# Nanobody variants against a chemotaxis protein

The target is a chemotaxis protein, or possibly one domain of it. The site is mostly helical and mixes charged, polar and hydrophobic side chains. The binder is a 123-residue nanobody with three binding loops, CDR1 to CDR3, on a supporting framework.

Target sequence: MTLPSDHARLLEAVADELAQVRQQLDGVETLVGDLTRHAPSQDRPRVLTEAQSLDMLIQRVEALSGVLRSLGAGVTPARAVAGVTLTDLAARLSLAEGEPTAAAANAGDLLLF

Starting nanobody: EVQLLESGGGEVQPGGSLRLSCAASGFTFSSSMMSWYRQAPGKQREWVSTIEPDGTILYAESVKGRFTISRDNAKNTLYLQMSSLRAEDTAVYYCAKLVFRDGPLGSLIRVYWGQGTLVTVKP

Folding the sequences together gives this model.
């Protein structure tokens, strides 16, 4: 069953807002990237920690925008979440969506490739 | 595409040892900056160790002297040998590839993650 058009438009609008937030991070992302690439060795542990934190934030924003855009385009919730590569985020989105059915779990077990 | 698959996690007693492996595919492993990170329940993911393309090795202070990062370029595999394990080392451990790209405003960084492997050090 397809989403009502007003729900689809809102989902896509929120996806667009997240994409703008991602874009607004360009300057900060570049600063951190330059620091990570060029920091002297004594500073690299701290910079490596902060660089991954920023990158994870950026990846979360990108993933959420992508999920909302997929939902607005009529993709099923399960398929929209299946494309999320961040393990923690995918798990949280799947719990909000509900657990997979027993049939899906059994199919995976039976088709061990 | 970049694929990273960690293994070797499990339960150990304090003072024990484990060796984590990360099988890598979809990129030129030998020229890549590779890292281990970890995330304890309820905490932020934290950097553990990095091996750079030129062979430079870095460790977080909390693991220095106890953990050894290495890579086998022939097998496209990253390793983390952990010894003298303590309760605070309990976490999901992630293999990571760090990529620097040139953007219009300067350098960009992207981190590619594996699925993680759980290490539990019993209290």
């Amino acid at each position: 069953m397809t989403l009502p058009s007003d729900h689809a438009r809102l989902l896509e609008a929120v996806a667009d807002e997240l994409a703008q937030v991602r874009q607004q991070l360009d300057g900060v992302e570049t600063l951190v990237g330059d620091l990570t690439r060029h920091a002297p060795s004594q500073d690299r542990p701290r910079v490596l920690t902060e660089a991954q934190s920023l990158d994870m934030l950026i990846q979360r924003v990108e993933a959420l925008s992508g999920v909302l855009r997929s939902l607005g385009a009529g993709v099923t919730p399960a398929r929209a979440v299946a494309g999320v590569t961040l393990t923690d985020l995918a798990a949280r989105l799947s719990l909000a969506e509900g657990e997979p059915t027993a049939a899906a779990a059994n199919a995976g077990d039976l088709l061990l490739f | 595409e970049v694929q990273l698959l960690e293994s070797g996690g499990g339960e150990v007693q304090p003072g024990g040892s484990l060796r984590l492996s990360c099988a890598a595919s979809g990129f030129t492993f030998s020229s890549s900056m590779m890292s281990w990170y970890r995330q304890a329940p309820g905490k932020q993911r934290e950097w553990v160790s990095t091996i750079e393309p030129d062979g430079t090795i870095l460790y977080a202070e909390s693991v220095k002297g106890r953990f050894t990062i290495s890579r086998d370029n022939a097998k496209n595999t990253l390793y983390l040998q952990m010894s003298s394990l303590r309760a605070e080392d309990t976490a999901v451990y992630y293999c990571a590839k760090l990529v620097f790209r040139d953007g219009p405003l300067g350098s960009l960084i992207r981190v590619y993650w594996g699925q993680g492997t759980l290490v539990t050090v019993k209290p």

The site lies mainly between target R22 and E62, with a smaller patch from L86 to D88. Numbering is sequential along each chain and follows no antibody scheme. All structures and outcomes here are computed, not measured. Each design edits the parent sequence, meaning the best nanobody so far.

## 1. L98->D

The edit replaces a CDR3 leucine with aspartate. The starting nanobody has no reliable placement on the target, so the leucine's partners are unknown. The thing to know about L98->D is that it is predicted to weaken the interaction. Placement stays uncertain, leaving no contacts to explain why, and the edit is dropped.

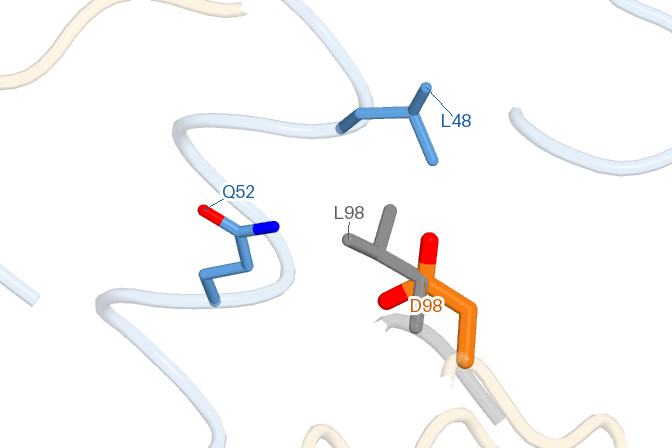
Binder L98->D near target L48 and Q52, with the old side chain gray, the new one orange and target residues blue. These views use one predicted model apiece and draw its polar contacts as dashes; the text counts only contacts that most of the models share.

## 2. R110->E

This edit reverses the charge of a CDR3 arginine whose contacts are unknown. I'd call R110->E a predicted loser for binding. No dependable pose emerges, though losing the positive charge may be the cost.

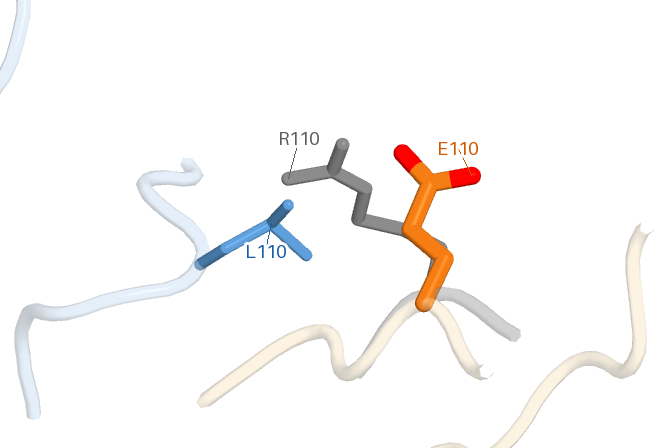
Binder R110->E near target L110, with the old binder laid onto the new pose.

## 3. G106->L + S107->G

Two CDR3 neighbours without assigned partners change, one gaining bulk and the other losing its side chain. What is modeled here is G106->L + S107->G, and it appears to impair binding. The complex remains unresolved, and this design cannot separate the two effects.

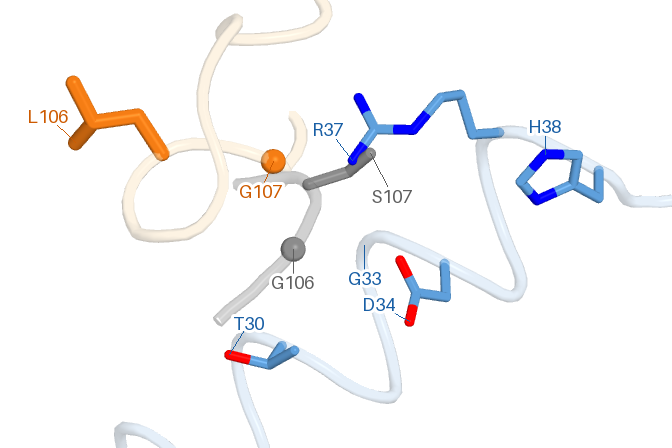
Binder G106->L + S107->G near target T30, G33, D34, R37 and H38.

## 4. S107->G + R110->K

In CDR3, serine becomes glycine and arginine becomes lysine, which keeps the charge. Neither old residue has known contacts. Following S107->G + R110->K, the nanobody is expected to bind less tightly. There is no trustworthy interface to inspect, and either edit could be responsible.

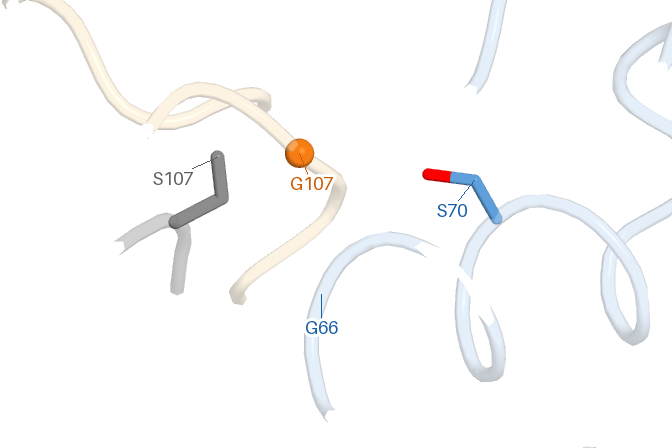
Binder S107->G near target G66 and S70, with the old binder superimposed on the new pose.

## 5. S107->R

The same small serine, its partners undefined, becomes a long, positive arginine. S107->R appears detrimental to predicted binding. Bulk or charge could be unwelcome here, but the pose is too uncertain to tell.

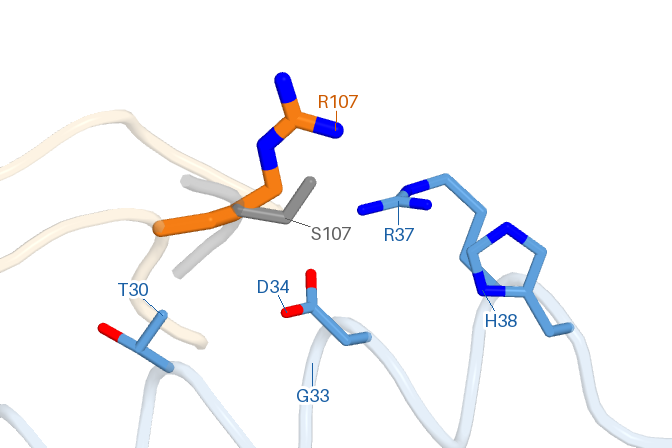
Binder S107->R near target T30, G33, D34, R37 and H38.

## 6. S107->G

Glycine now replaces the unplaced CDR3 serine with no accompanying edit.

annotation // S107->G // probably a worse binder, by prediction.

Contacts again offer no explanation. Since both a larger and a smaller residue lose, serine's compact, hydrogen-bonding side chain may matter.

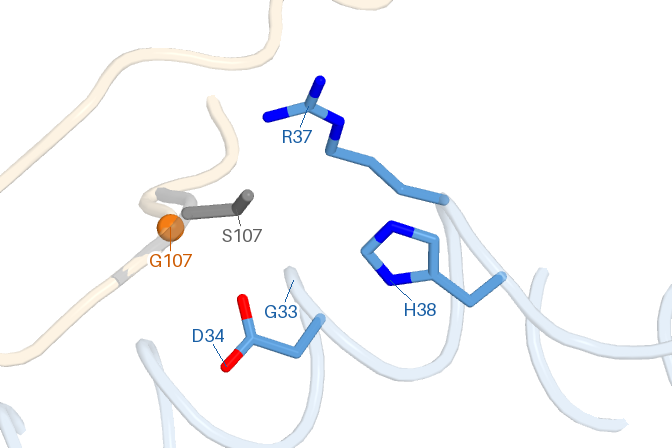
Binder S107->G near target G33, D34, R37 and H38.

## 7. R110->H

Binder R110, still without defined partners, becomes a shorter, mostly neutral histidine. The thing to know about R110->H is that it weakens the modeled interaction. The binding mode is unsettled, but the result suggests that a loss here does not require charge reversal.

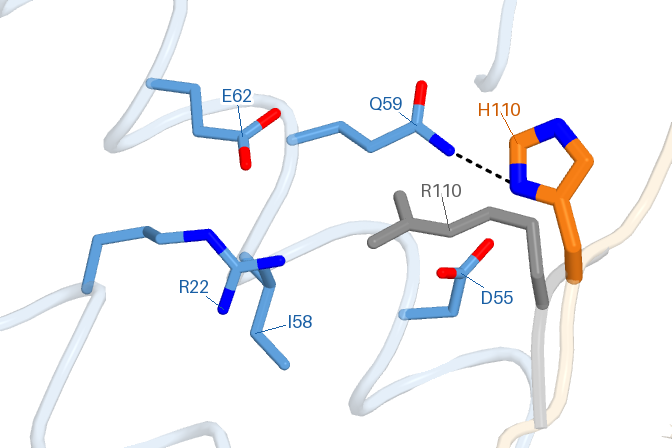
Binder R110->H near target R22, D55, I58, Q59 and E62.

## 8. R110->D

The same unplaced arginine becomes a short, negative aspartate. I'd call R110->D a loser for computed binding. It yields no reliable contacts, but glutamate, histidine and aspartate all give up arginine's reach and positive charge, a plausible common cause.

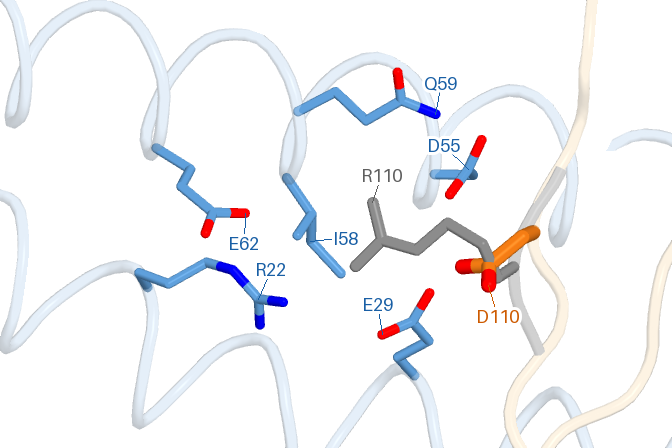
Binder R110->D near target R22, E29, D55, I58, Q59 and E62.

## 9. D102->N + S107->R

These edits make CDR3 more positive at two positions with unknown contacts. The modeled pair, D102->N + S107->R, appears to impair binding. Placement remains doubtful. S107->R already loses alone, so D102->N fails to rescue it, and its own effect is unknown.

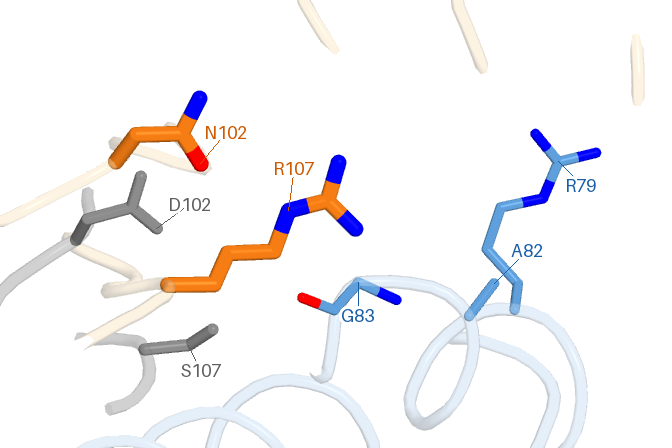
Binder D102->N + S107->R near target R79, A82 and G83, with the old binder laid onto the new pose.

## 10. I57->T + R110->K

A CDR2 isoleucine becomes threonine while the CDR3 arginine becomes lysine. Neither has established partners. Following I57->T + R110->K, the nanobody is predicted to bind less tightly. No firm pose explains this. Both designs with lysine here lose, but each carries a second edit. The parent sequence is still the starting one.

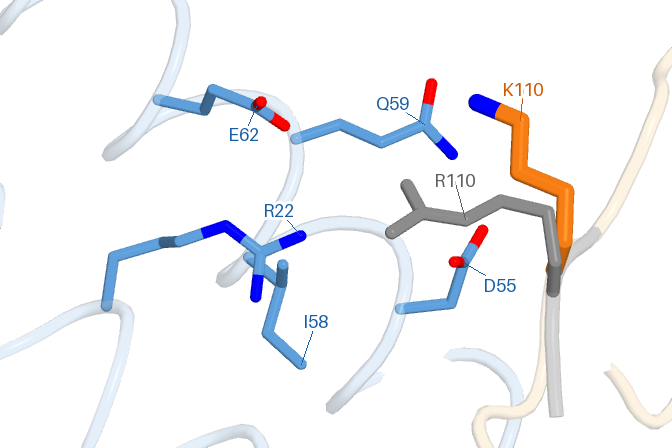
Binder R110->K near target R22, D55, I58, Q59 and E62.

## 11. L108->T + V111->I

Two hydrophobic CDR3 residues with undefined contacts change: leucine becomes a smaller, polar threonine, and valine grows by one carbon. L108->T + V111->I appears beneficial to predicted binding, and this design becomes the parent sequence.

The nanobody now has a well-defined pose. Its T108 rests against target E29 and T30. Its I111 lies against target Q52 and D55 and makes backbone hydrogen bonds to D55 and Q59. Threonine may suit its polar neighbours better than leucine, though this design alone cannot credit either edit.

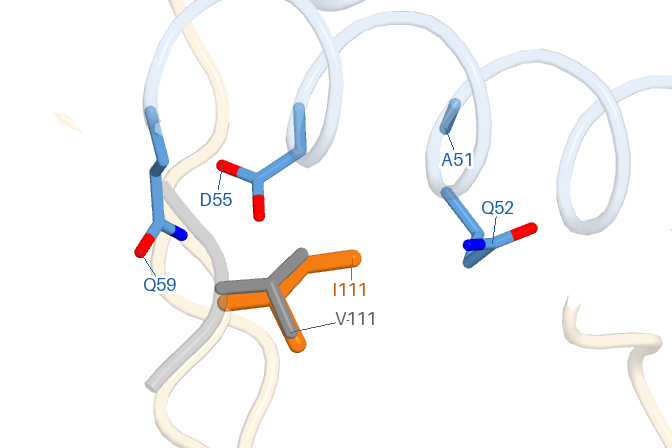
Binder V111->I near target A51, Q52, D55 and Q59.

## 12. T50->V

In CDR2, T50 sits against target L48. Valine keeps its branched shape but swaps the hydroxyl for a methyl.

annotation // T50->V // probably a better binder, by prediction.

The edit is carried forward. V50 only grazes target L48, and the binder loses packing from M33 to target L48 and from I109 to target T36. Meanwhile, binder R110 gains a salt bridge to target D55, while also approaching the like charge of target R22. The benefit may come from this wider adjustment, since the local contact does not explain it.

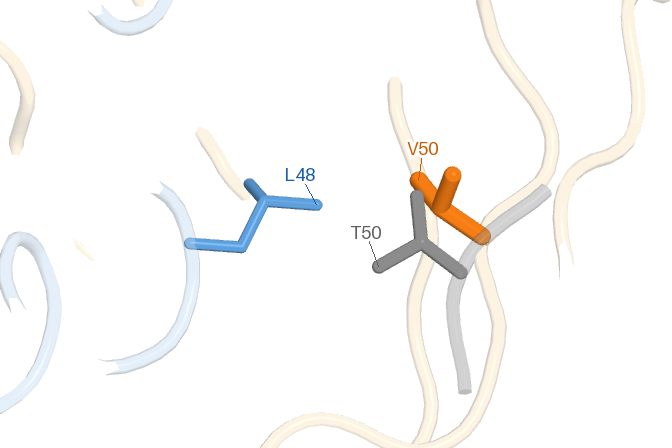
Binder T50->V beside target L48.

## 13. E52->Y

E52 in CDR2 forms a salt bridge with target R44, and the edit substitutes a neutral aromatic ring. The thing to know about E52->Y is that it weakens the predicted interaction.

The tyrosine leans on target R44 and hydrogen-bonds to the backbone of target T36, while binder I109 gains contact with target G33 and T36. These additions apparently cannot repay the lost charge pair. The parent sequence keeps E52.

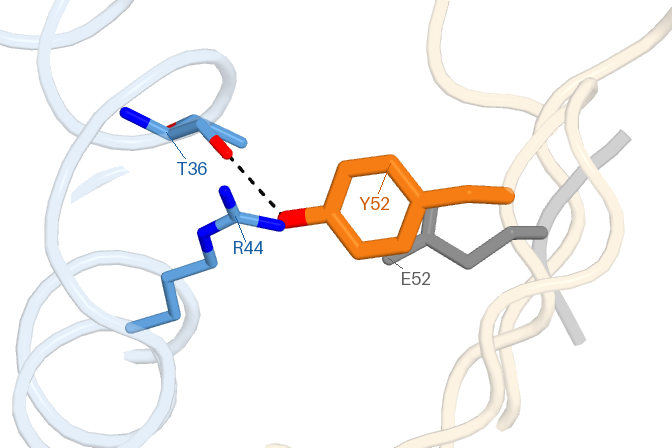
Binder E52->Y near target T36 and R44.

## 14. I111->V

This edit restores the starting valine in CDR3. I111 touches target Q52 and D55, with backbone hydrogen bonds to D55 and Q59. I'd call I111->V a predicted winner for binding, and it enters the parent sequence.

Valine makes the same contacts, so they do not explain the gain. Its smaller size may simply fit more easily. The result points to L108->T as the useful part of design 11, although T50->V has since changed the background.

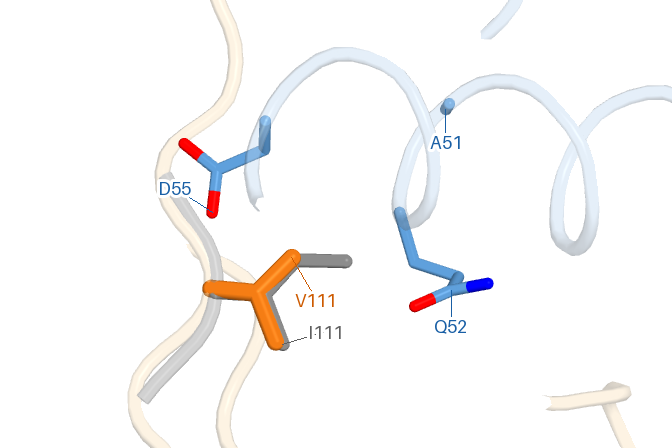
Binder I111->V near target A51, Q52 and D55.

## 15. E52->Q

Binder E52, paired with target R44, becomes glutamine, similar in size but uncharged. What is modeled in this case is E52->Q, and it appears to impair binding.

Glutamine hardly reaches target R44. Two very different neutral replacements now lose, which suggests that the negative charge is what counts. E52 stays.

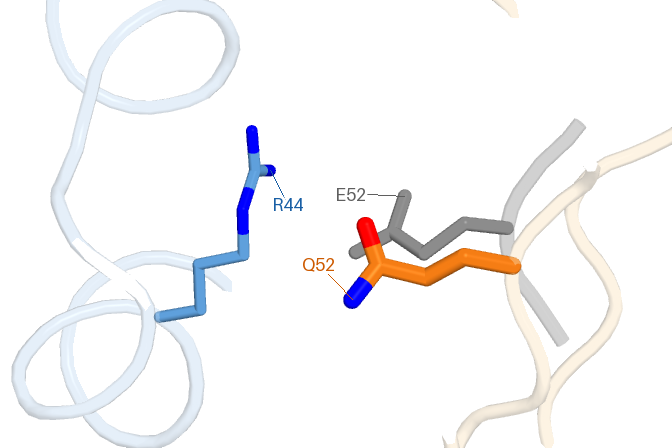
Binder E52->Q beside target R44.

## 16. R101->K

R101 in CDR3 has no persistent contact with the target, and lysine preserves its charge. Following R101->K, the nanobody is expected to bind less tightly.

Lysine finds no lasting partner either, so the interface gives no reason. Arginine might help hold the loop's shape, and it is retained.

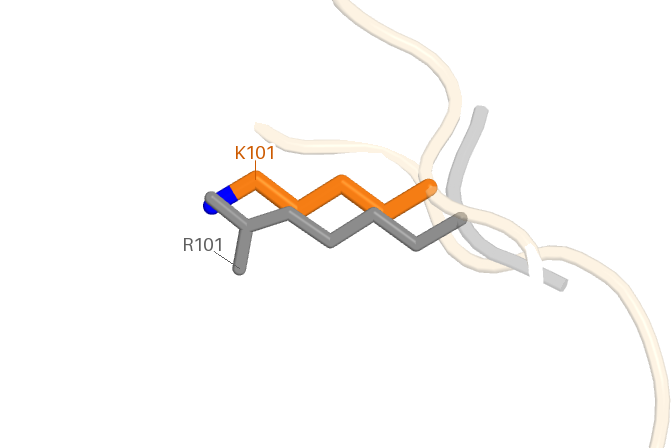
Binder R101->K, with no target residue close enough to draw.

## 17. I109->L

I109 in CDR3 only brushes target E29, T36, A51 and D55. Leucine has the same size but branches farther from the backbone. I109->L appears beneficial to modeled binding and is kept.

L109 settles against target A51. Its shape probably turns several glancing contacts into a snugger hydrophobic fit.

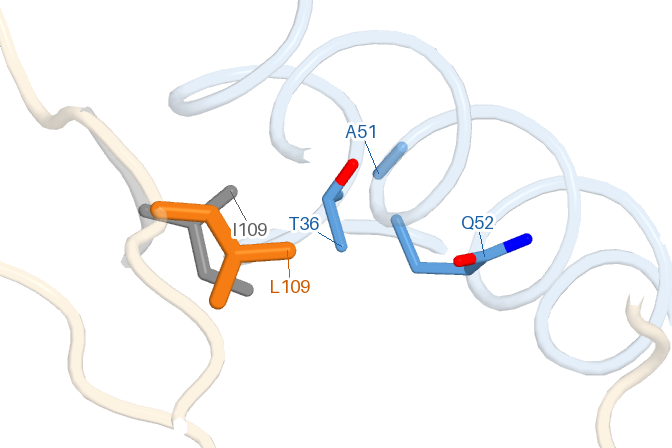
Binder I109->L near target T36, A51 and Q52.

## The best design and what the target wants

Design 17 is the best of the series and is predicted to bind far better than the start. It differs by T50->V + L108->T + I109->L, and its interface is modeled with confidence.

Final sequence: EVQLLESGGGEVQPGGSLRLSCAASGFTFSSSMMSWYRQAPGKQREWVSVIEPDGTILYAESVKGRFTISRDNAKNTLYLQMSSLRAEDTAVYYCAKLVFRDGPLGSTLRVYWGQGTLVTVKP

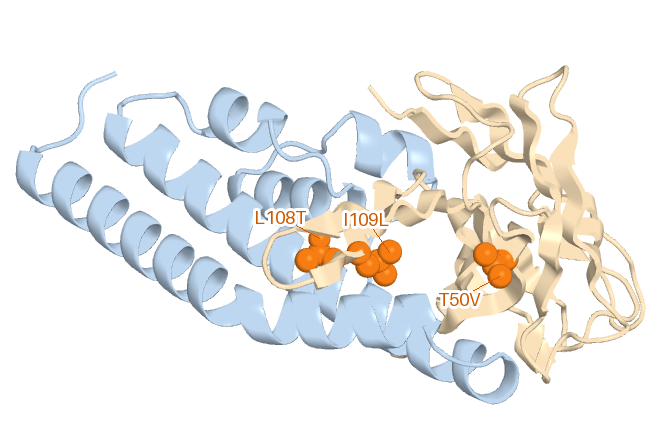
The whole final complex, with the target pale blue, the binder pale orange and side chains that differ from the start as orange spheres.

The predictions favor a binder that complements the charges along the target's helices. Acidic binder residues E52 and D102 pair with target R44 and R37, respectively. Binder R110 bridges to target D55 and E62 despite the nearby target R22. Binder S107 hydrogen-bonds to target D34 and R37, which may explain the preference for a small polar residue there.

For packing, the predictions favor threonine at binder position 108, leucine at 109, and valine at 50 and 111, with the backbone of 111 bonded to target D55 and Q59. The hydrophobic F100 covers target T36 and R37, while binder L105 meets target T30 and binder L58 meets target R44.

The framework also takes part, though no edit tests it. Its aromatic Y37, W47 and W113 contact the target stretch from P45 to M56, and its R45 pairs with target D88.

The predictions argue against neutralizing binder E52, replacing R110 with an acid or histidine, and exchanging S107 for glycine or arginine. They also disfavor aspartate at binder position 98 and lysine at 101, for reasons the contacts leave open.